# Fitting a helical minibinder to a MarR-type protein

How can a small helical protein grip a surface rich in alanine? Alanine offers only a methyl group, so contact depends on a close match of shapes. At this site, alanines lie among larger nonpolar side chains, exposed backbone and charged residues, each with different chemical needs.

The target is an HTH MarR-type domain-containing protein from Erythrobacter, possibly a single domain of it, and the binder has 71 residues.

Target: MQSFLQNSFPGASFESEKGTTPLSTLKKRDAALSGALGLTTCLKPEAALMLELYEAGKEGRAVTVSVLGLTGGIAPTTTLRYLEALQKKGAVRRIAHKTDHRMTYVELTESAQAAMDAAFGG

Starting binder: SKERLREALERLRERAESSSNDGAREFRSAAYSTLERRFERMEDDDEEVERLLATAEATLEIAEIMFDDDQ

Here is the predicted structure of the unmutated complex.
């Protein structure tokens, strides 16, 4: 039986050609470079945080300040500094939890979301 | 206005062409293609023109935040 390789060629060829998007290209390039350098990511922290928020938004996932940046290996205090800078630039906003004062949600602003959609296809 | 939108799209294209960072170039180029296509297919709808203009201007700003290629 022609194995996984033959099954991959018909479907994978289709999806490989179809799966080449600006977002997938950026992620592949980052993964290759960061892997060669022993890093979690080579994206600057602002880009990594915005990408995390963009992907979460597409999946309908809420992101809290305490969780933001962890998958990119960014220290919590560093994340707070970049989050403040992004908020001042109009790229993100914080949404306070109504009943738990220790919880704050983070999301892209409408303008940042629109820009990411234009570049990444929404 | 359509003139401002055309100017913003031209700036986005030019900025993409001058990007030294591959990610920045691809981000700007992809956004330009998407917005240019919408501009070409646009009808006389002032609200859509303003939304596209706002998006083009936001794209220029967001790309500068995400990528530091003025090195």
């Amino acid at each position: 039986m022609q194995s996984f390789l033959q099954n991959s060629f018909p479907g994978a060829s289709f999806e490989s050609e179809k799966g080449t998007t600006p977002l997938s290209t950026l992620k592949k390039r980052d993964a290759a470079l960061s892997g060669a350098l022993g890093l979690t990511t080579c994206l600057k922290p602002e880009a990594a945080l915005m990408l995390e928020l963009y992907e979460a938004g597409k999946e309908g996932r809420a992101v809290t300040v305490s969780v933001l940046g962890l998958t990119g290996g960014i220290a919590p205090t560093t994340t707070l500094r970049y989050l403040e800078a992004l908020q001042k630039k109009g790229a993100v906003r914080r949404i306070a939890h109504k009943t738990d004062h220790r919880m704050t949600y983070v999301e892209l602003t409408e303008s940042a979301q629109a820009a990411m959609d234009a570049a990444f296809g929404g | 206005s359509k003139e401002r939108l055309r100017e913003a799209l031209e700036r986005l294209r030019e900025r993409a062409e001058s990007s030294s960072n591959d990610g920045a170039r691809e981000f700007r180029s992809a956004a330009y293609s998407t917005l240019e296509r919408r501009f070409e297919r646009m009808e006389d709808d002032d609200e859509e023109v303003e939304r596209l203009l706002a998006t083009a201007e936001a794209t220029l700003e967001i790309a500068e935040i995400m990528f530091d290629d003025d090195q």

Every structure here, and every gain, loss or lack of change, is computed rather than measured.

The binder initially meets the target through its second and third helices. At each step, a script mutates the best design so far, and the variant is compared with that design. Mutated residues always belong to the binder.

## Step 1

What does p.Phe27Tyr/p.Asp68Glu do to the starting design?

It is predicted to weaken binding greatly and is set aside. In helix 2, Phe27 lies against target Met116, Ala119 and Phe120. Tyrosine loses the Met116 contact, and binder Ile62 loses target Ala115, although Glu68, in the tail, gains a salt bridge to target Lys44. The added hydroxyl may fit poorly in these nonpolar surroundings.

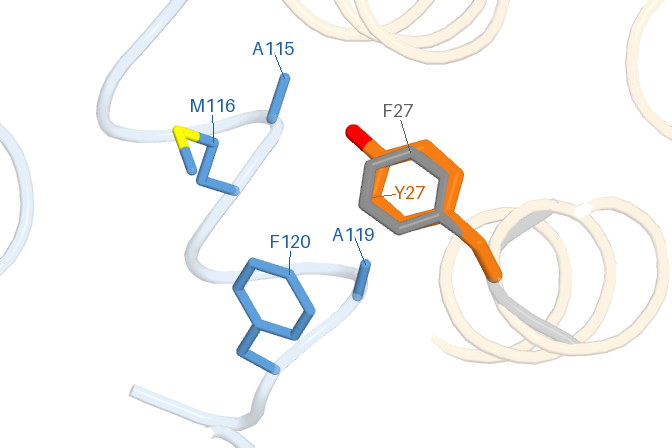
p.Phe27Tyr near target Met116, Ala119 and Phe120, with the old binder overlaid on the new pose (old side chain gray, new orange, target blue). Only one of the repeated predictions is pictured each time, with dashes for its possible hydrogen bonds; the description keeps to bonds found in a majority of the models.

## Step 2

How does p.Ala31Arg/p.Asp68Glu fare?

The calculation strongly disfavors it and finds no reliable placement for the binder. Ala31, in helix 2, faces target Ala118 and Ala119, where a long, charged arginine probably lacks room. The tail mutation may also contribute.

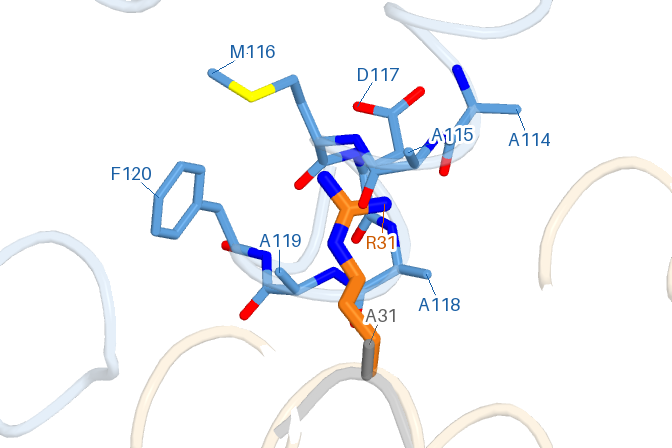
p.Ala31Arg overlaid on the earlier pose, near target Ala115, Ala118 and Ala119.

## Step 3

What follows from p.Glu3Arg/p.Glu61Lys?

This pair is predicted to strengthen binding and becomes the best design so far. In helix 3, Glu61 has no lasting target contact, whereas Lys61 rests against target Lys89 and hydrogen-bonds to its backbone. Lysine can supply both a hydrocarbon stem and a hydrogen-bond donor. Position 3, in helix 1, makes no stable contact either way, but its charge reversal could also matter.

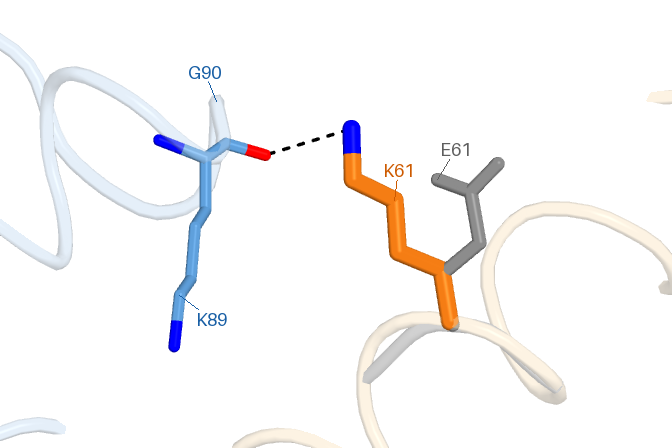
p.Glu61Lys beside target Lys89 and Gly90.

## Step 4

With Arg3 and Lys61 carried forward, what is the effect of p.Phe27Leu/p.Met66Lys?

It is expected to hurt badly, leaving the binding pose uncertain. Met66, in helix 3, touches target Ala47, Met50 and Met116, the last shared with binder Phe27. Shrinking the ring to leucine while adding a charge next to it plausibly disrupts one continuous nonpolar patch.

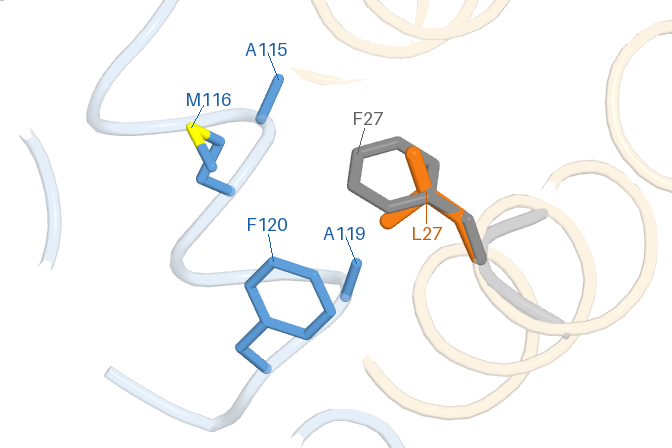
p.Phe27Leu overlaid on the earlier pose, near target Met116, Ala119 and Phe120.

## Step 5

Does p.Leu35Tyr/p.Gln71Met help or hurt?

It is expected to hurt and is dropped. Tyr35 keeps leucine's contact from helix 2 to target Ala118, and binder Thr59 gains one with target Ala115. The terminal residue loses only a glancing touch on target Lys89. These contacts do not explain the decline.

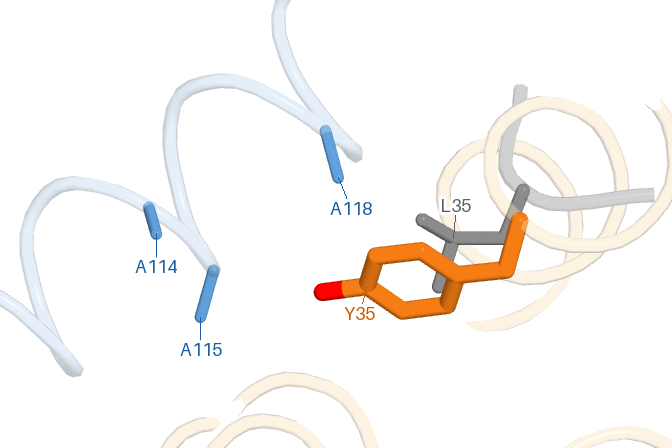
p.Leu35Tyr near target Ala114, Ala115 and Ala118.

## Step 6

What happens with p.Phe27Leu/p.Gln71Phe?

Predicted binding weakens sharply, and no dependable pose emerges. Gln71 only brushes the target, so losing the ring against target Met116, Ala119 and Phe120 is the likelier cause. Leucine is nonpolar too, but lacks phenylalanine's broad, flat face.

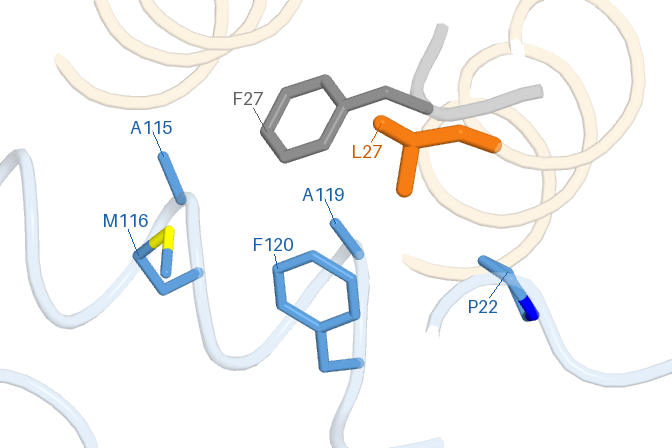
p.Phe27Leu among target Pro22, Met116, Ala119 and Phe120.

## Step 7

How does the calculation judge p.Ala31Ile/p.Leu35Phe?

It heavily disfavors the pair and cannot place the binder with confidence. Both original residues touch target Ala118, and Ala31 also meets target Ala119. Enlarging side chains on successive turns may hold the helices apart, even when the added bulk is nonpolar.

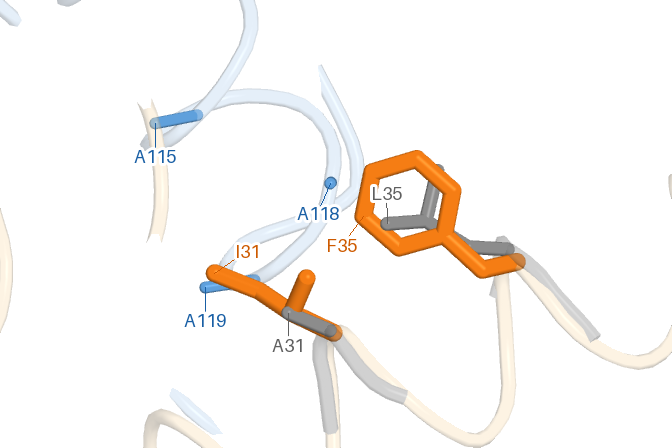
p.Ala31Ile/p.Leu35Phe overlaid on the earlier pose, near target Ala115, Ala118 and Ala119.

## Step 8

What comes of p.Phe27Val/p.Ile62Leu?

A large loss of binding is predicted, with no trustworthy pose. Ile62, in helix 3, nestles among target Met50, Ala91, Ala112 and Ala115. Leucine has the same volume but branches differently, while valine removes much of the bulk at 27. Either could spoil the fit.

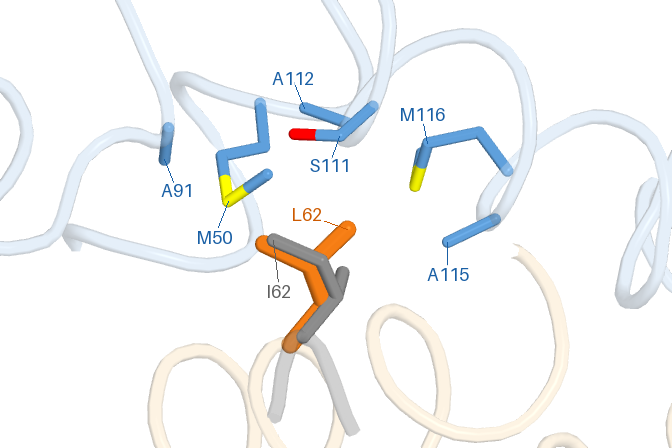
p.Ile62Leu among target Met50, Ala91, Ala112 and Ala115.

## Step 9

Where does p.Ile62Asn/p.Glu64Leu leave the design?

It is expected to hurt severely, and the modelled complex becomes unreliable. Glu64, in helix 3, merely grazes target Lys44. Asn62 is more suspect, since the nonpolar side chains around isoleucine offer an amide no good hydrogen-bond partners to replace water.

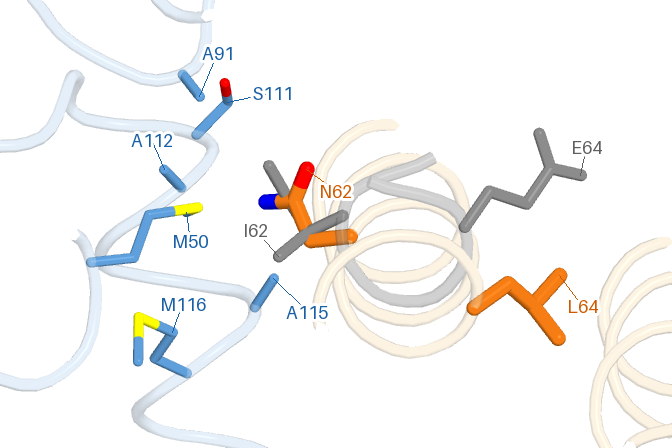
p.Ile62Asn/p.Glu64Leu overlaid on the earlier pose, near target Met50, Ala91 and Ala112.

## Step 10

What is the result of p.Thr59Val/p.Asp68Glu?

Predicted binding is essentially unchanged, so the step 3 design stays. In helix 3, replacing threonine's hydroxyl with a methyl firms up a faint contact with target Ala115. Glu68 keeps the backbone hydrogen bond that Asp68 now makes with target Lys44, but binder Lys61 no longer rests against target Lys89. Glu68 appears tolerable here, which points suspicion toward Tyr27 and Arg31 in steps 1 and 2.

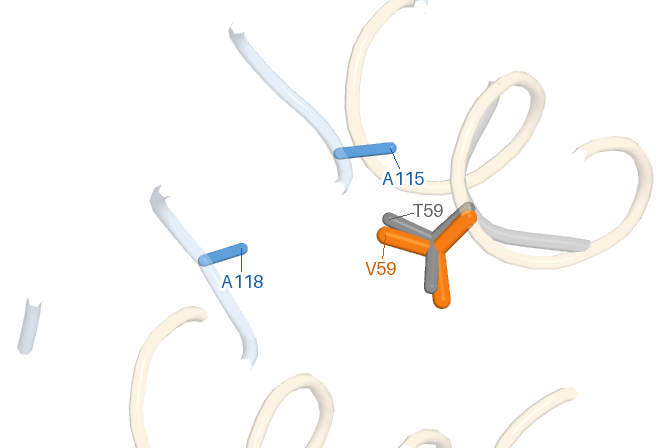
p.Thr59Val beside target Ala115 and Ala118.

## Step 11

How does p.Lys61Arg/p.Ile62Lys compare with the best design so far?

It is strongly disfavored by the calculation, which settles on no credible pose. Arginine preserves the charge beside target Lys89. Lys62, however, would bring a charge into the nonpolar hollow by target Met50, probably the costlier change.

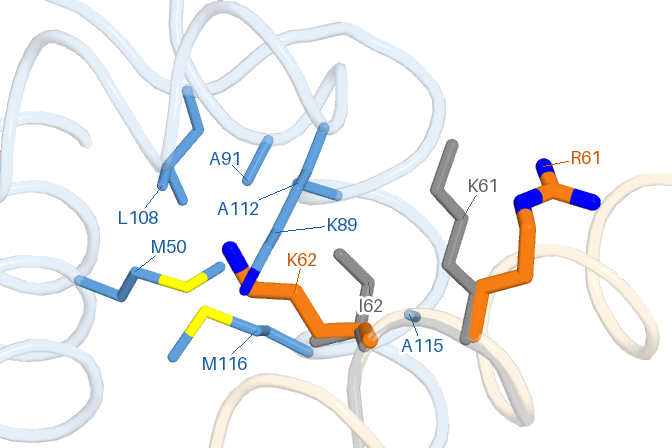
p.Lys61Arg/p.Ile62Lys overlaid on the earlier pose, near target Met50, Lys89 and Ala112.

## Step 12

What should we expect from p.Thr34Arg/p.Thr59Phe?

It is predicted to weaken binding drastically, leaving the binder's position unresolved. Thr34, in helix 2, touches target Ala118 and hydrogen-bonds to its backbone, while Thr59 skims target Ala115 and Ala118. Arginine is unlikely to reproduce that short-range bond, and phenylalanine may crowd a space that accepts valine.

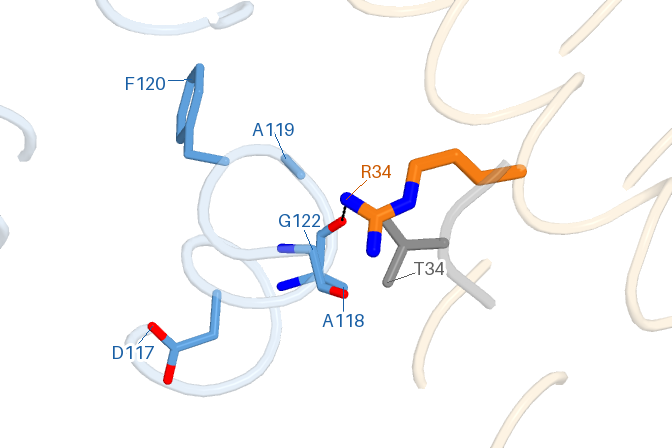
p.Thr34Arg near target Asp117, Ala118 and Ala119.

## Step 13

What effect does p.Ile65Gly/p.Phe67Ala have?

The pair is expected to hurt greatly and yields no convincing pose. Near the end of helix 3, Ile65 lies against target Glu46 and Lys89 and makes a backbone hydrogen bond with target Lys44. Phe67 lightly touches target Leu26 and Lys44. Both mutations strip away nonpolar surface, and glycine may also loosen the helix.

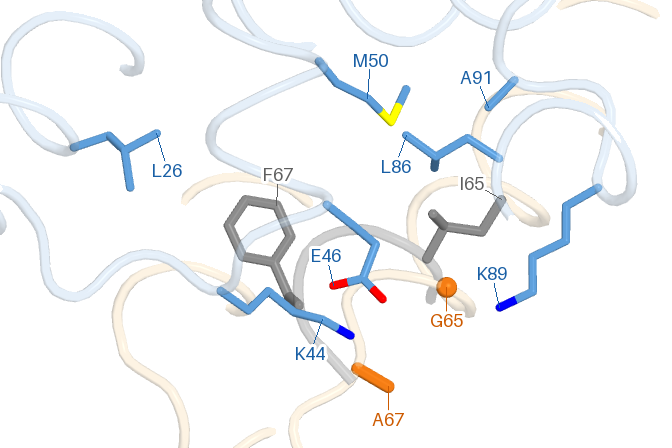
p.Ile65Gly/p.Phe67Ala overlaid on the earlier pose, near target Leu26, Lys44, Glu46 and Lys89.

## Step 14

How does the design respond to p.Glu26Gln/p.Ile65Asp?

Binding is predicted to weaken markedly, and the pose is again in doubt. Glutamine cannot keep the salt bridge from Glu26, in helix 2, to target Arg29. Aspartate trades isoleucine's hydrocarbon for a negative charge near target Glu46, which could repel it. This step cannot separate the two effects.

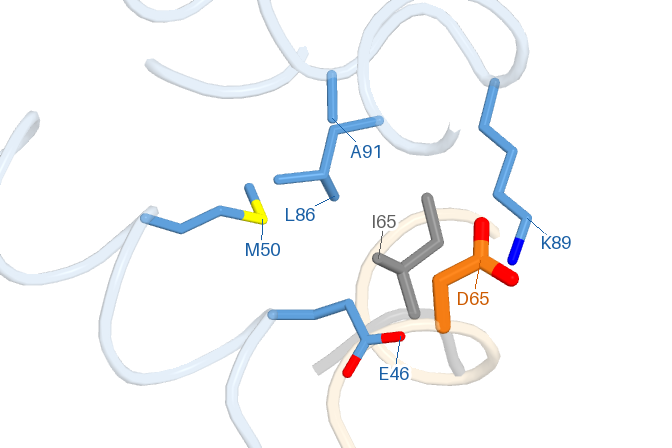
p.Ile65Asp overlaid on the earlier pose, near target Glu46, Leu86 and Lys89.

## Step 15

What does p.Glu26Leu/p.Leu60Met bring?

It is favored by the calculation and becomes the best design so far. Binder Leu26 gives up the salt bridge and settles against target Phe14, Pro22, Thr25 and Leu26. Covering this largely nonpolar patch may be worth more than an ion pair competing with water, which also makes Asp65 the likelier problem in step 14. Position 60, in helix 3, has no lasting target contact before or after, though an indirect contribution is possible.

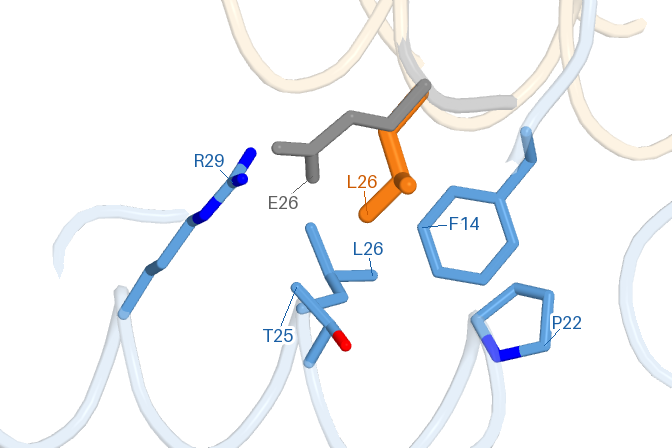
p.Glu26Leu near target Phe14, Pro22, Thr25, Leu26 and Arg29, with the old binder overlaid on the new pose.

## Step 16

With Leu26 and Met60 also carried forward, how does p.Ser33Leu/p.Leu35Thr fare?

It is expected to make little difference and is not kept. In helix 2, position 33 loses its faint touch on target Ser13, and Thr35 only skims target Ala118. Binder Phe27 gains target Ala115, while binder Thr55 loses target Ala114. A close contact at 35 therefore seems dispensable.

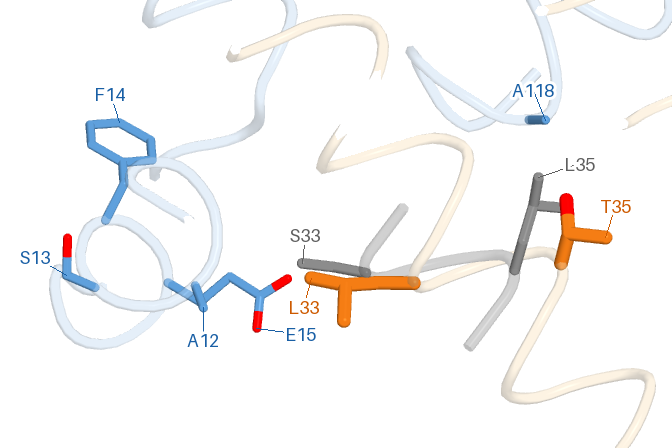
p.Ser33Leu/p.Leu35Thr near target Ser13, Phe14 and Ala118.

## Step 17

What is the outcome of p.Glu40Ser/p.Phe67Met?

The calculation disfavors it by a wide margin. Phe67 now rests against target Leu26, whereas Met67 only brushes target Lys44. A flexible chain may be a poor substitute for the rigid ring. Position 40, in helix 2, makes no stable target contact either way, though serine could destabilize the helix.

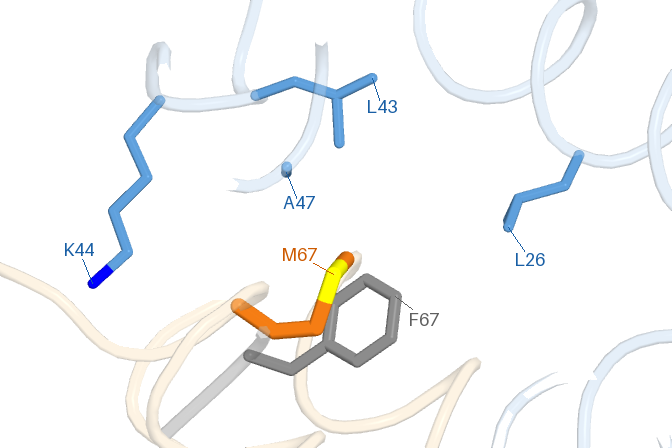
p.Phe67Met near target Leu26, Leu43, Lys44 and Ala47.

## Step 18

How does p.Glu36Leu/p.Phe67Val affect the design?

It is predicted to weaken binding and is set aside. Position 36, in helix 2, forms no lasting target contact, while Val67 loses target Leu26 and grazes target Lys44. The pose shifts: binder Leu26, Phe27 and Ile62 lose target Leu26, Met116 and Ala91, respectively. Binder Glu64 gains a backbone hydrogen bond with target Lys44, and binder Ile65 reaches target Leu86. Those gains may cushion the loss of the ring relative to step 17.

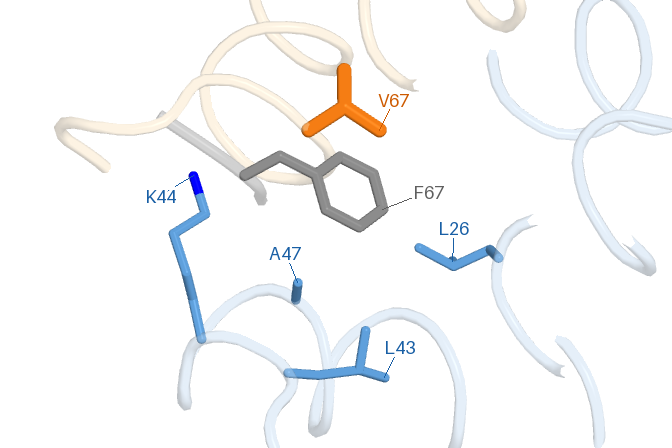
p.Phe67Val near target Leu26, Leu43, Lys44 and Ala47.

## Step 19

What does the calculation make of p.Phe27Val/p.Thr34Leu?

The pair is expected to hurt substantially, with no well-defined pose. Valine probably cannot span target Met116, Ala119 and Phe120, and leucine lacks a hydroxyl for the backbone of target Ala118. Helix 2 may thus lose two anchors together.

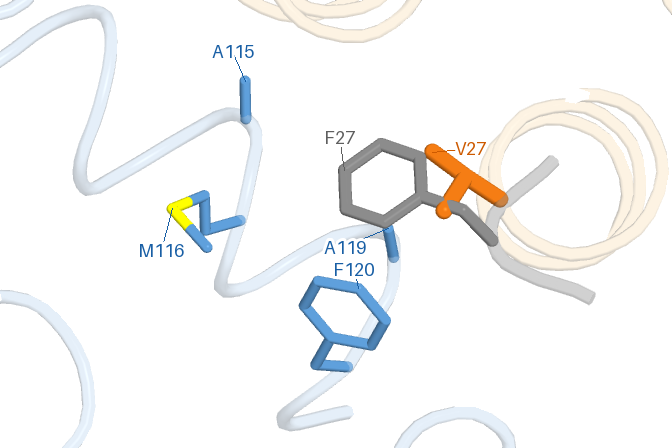
p.Phe27Val near target Met116, Ala119 and Phe120.

## The resulting design

The overall best comes from step 15 and carries p.Glu3Arg/p.Glu26Leu/p.Leu60Met/p.Glu61Lys. It is predicted to bind more strongly than the starting design, and its interface is modelled with confidence.

Final binder: SKRRLREALERLRERAESSSNDGARLFRSAAYSTLERRFERMEDDDEEVERLLATAEATMKIAEIMFDDDQ

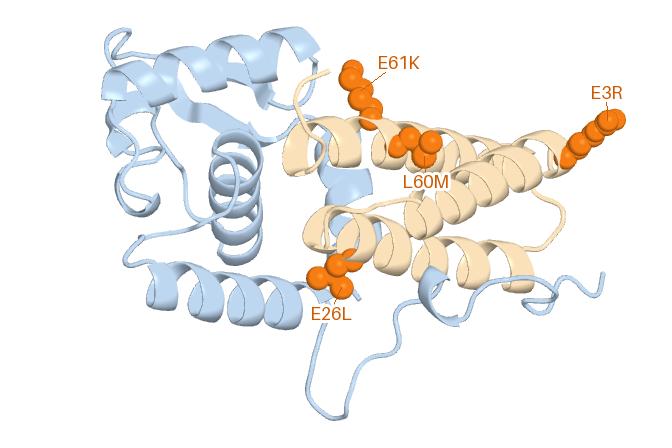
The whole final complex, with the target pale blue, the binder pale orange and side chains that differ from the start as orange spheres.

## What this target wants from a binder

Because mutations come in pairs, preferences at individual positions remain inferences.

On binder helix 2, the predictions favor leucine at 26 for the patch around target Phe14 and Pro22, and phenylalanine at 27 against target Met116, Ala119 and Phe120. Small Ala31 and hydrogen-bonding Thr34 suit the close approach to target Ala118.

On helix 3, they favor isoleucine at 62 in the hollow by target Met50, methionine at 66 beside it, isoleucine at 65 against target Glu46 and Lys89, and phenylalanine at 67 against target Leu26. Lysine at 61 adds a hydrogen bond to the backbone of target Lys89.

The predictions tolerate modest changes at binder positions 33, 35, 59 and 68. They argue against replacing the rings at 27 and 67, adding bulk at 31, 34, 35 or 59, and putting polar or charged side chains at 62, 65 or 66. Overall, they favor closely fitted nonpolar surfaces, supported by hydrogen bonds to the target's backbone.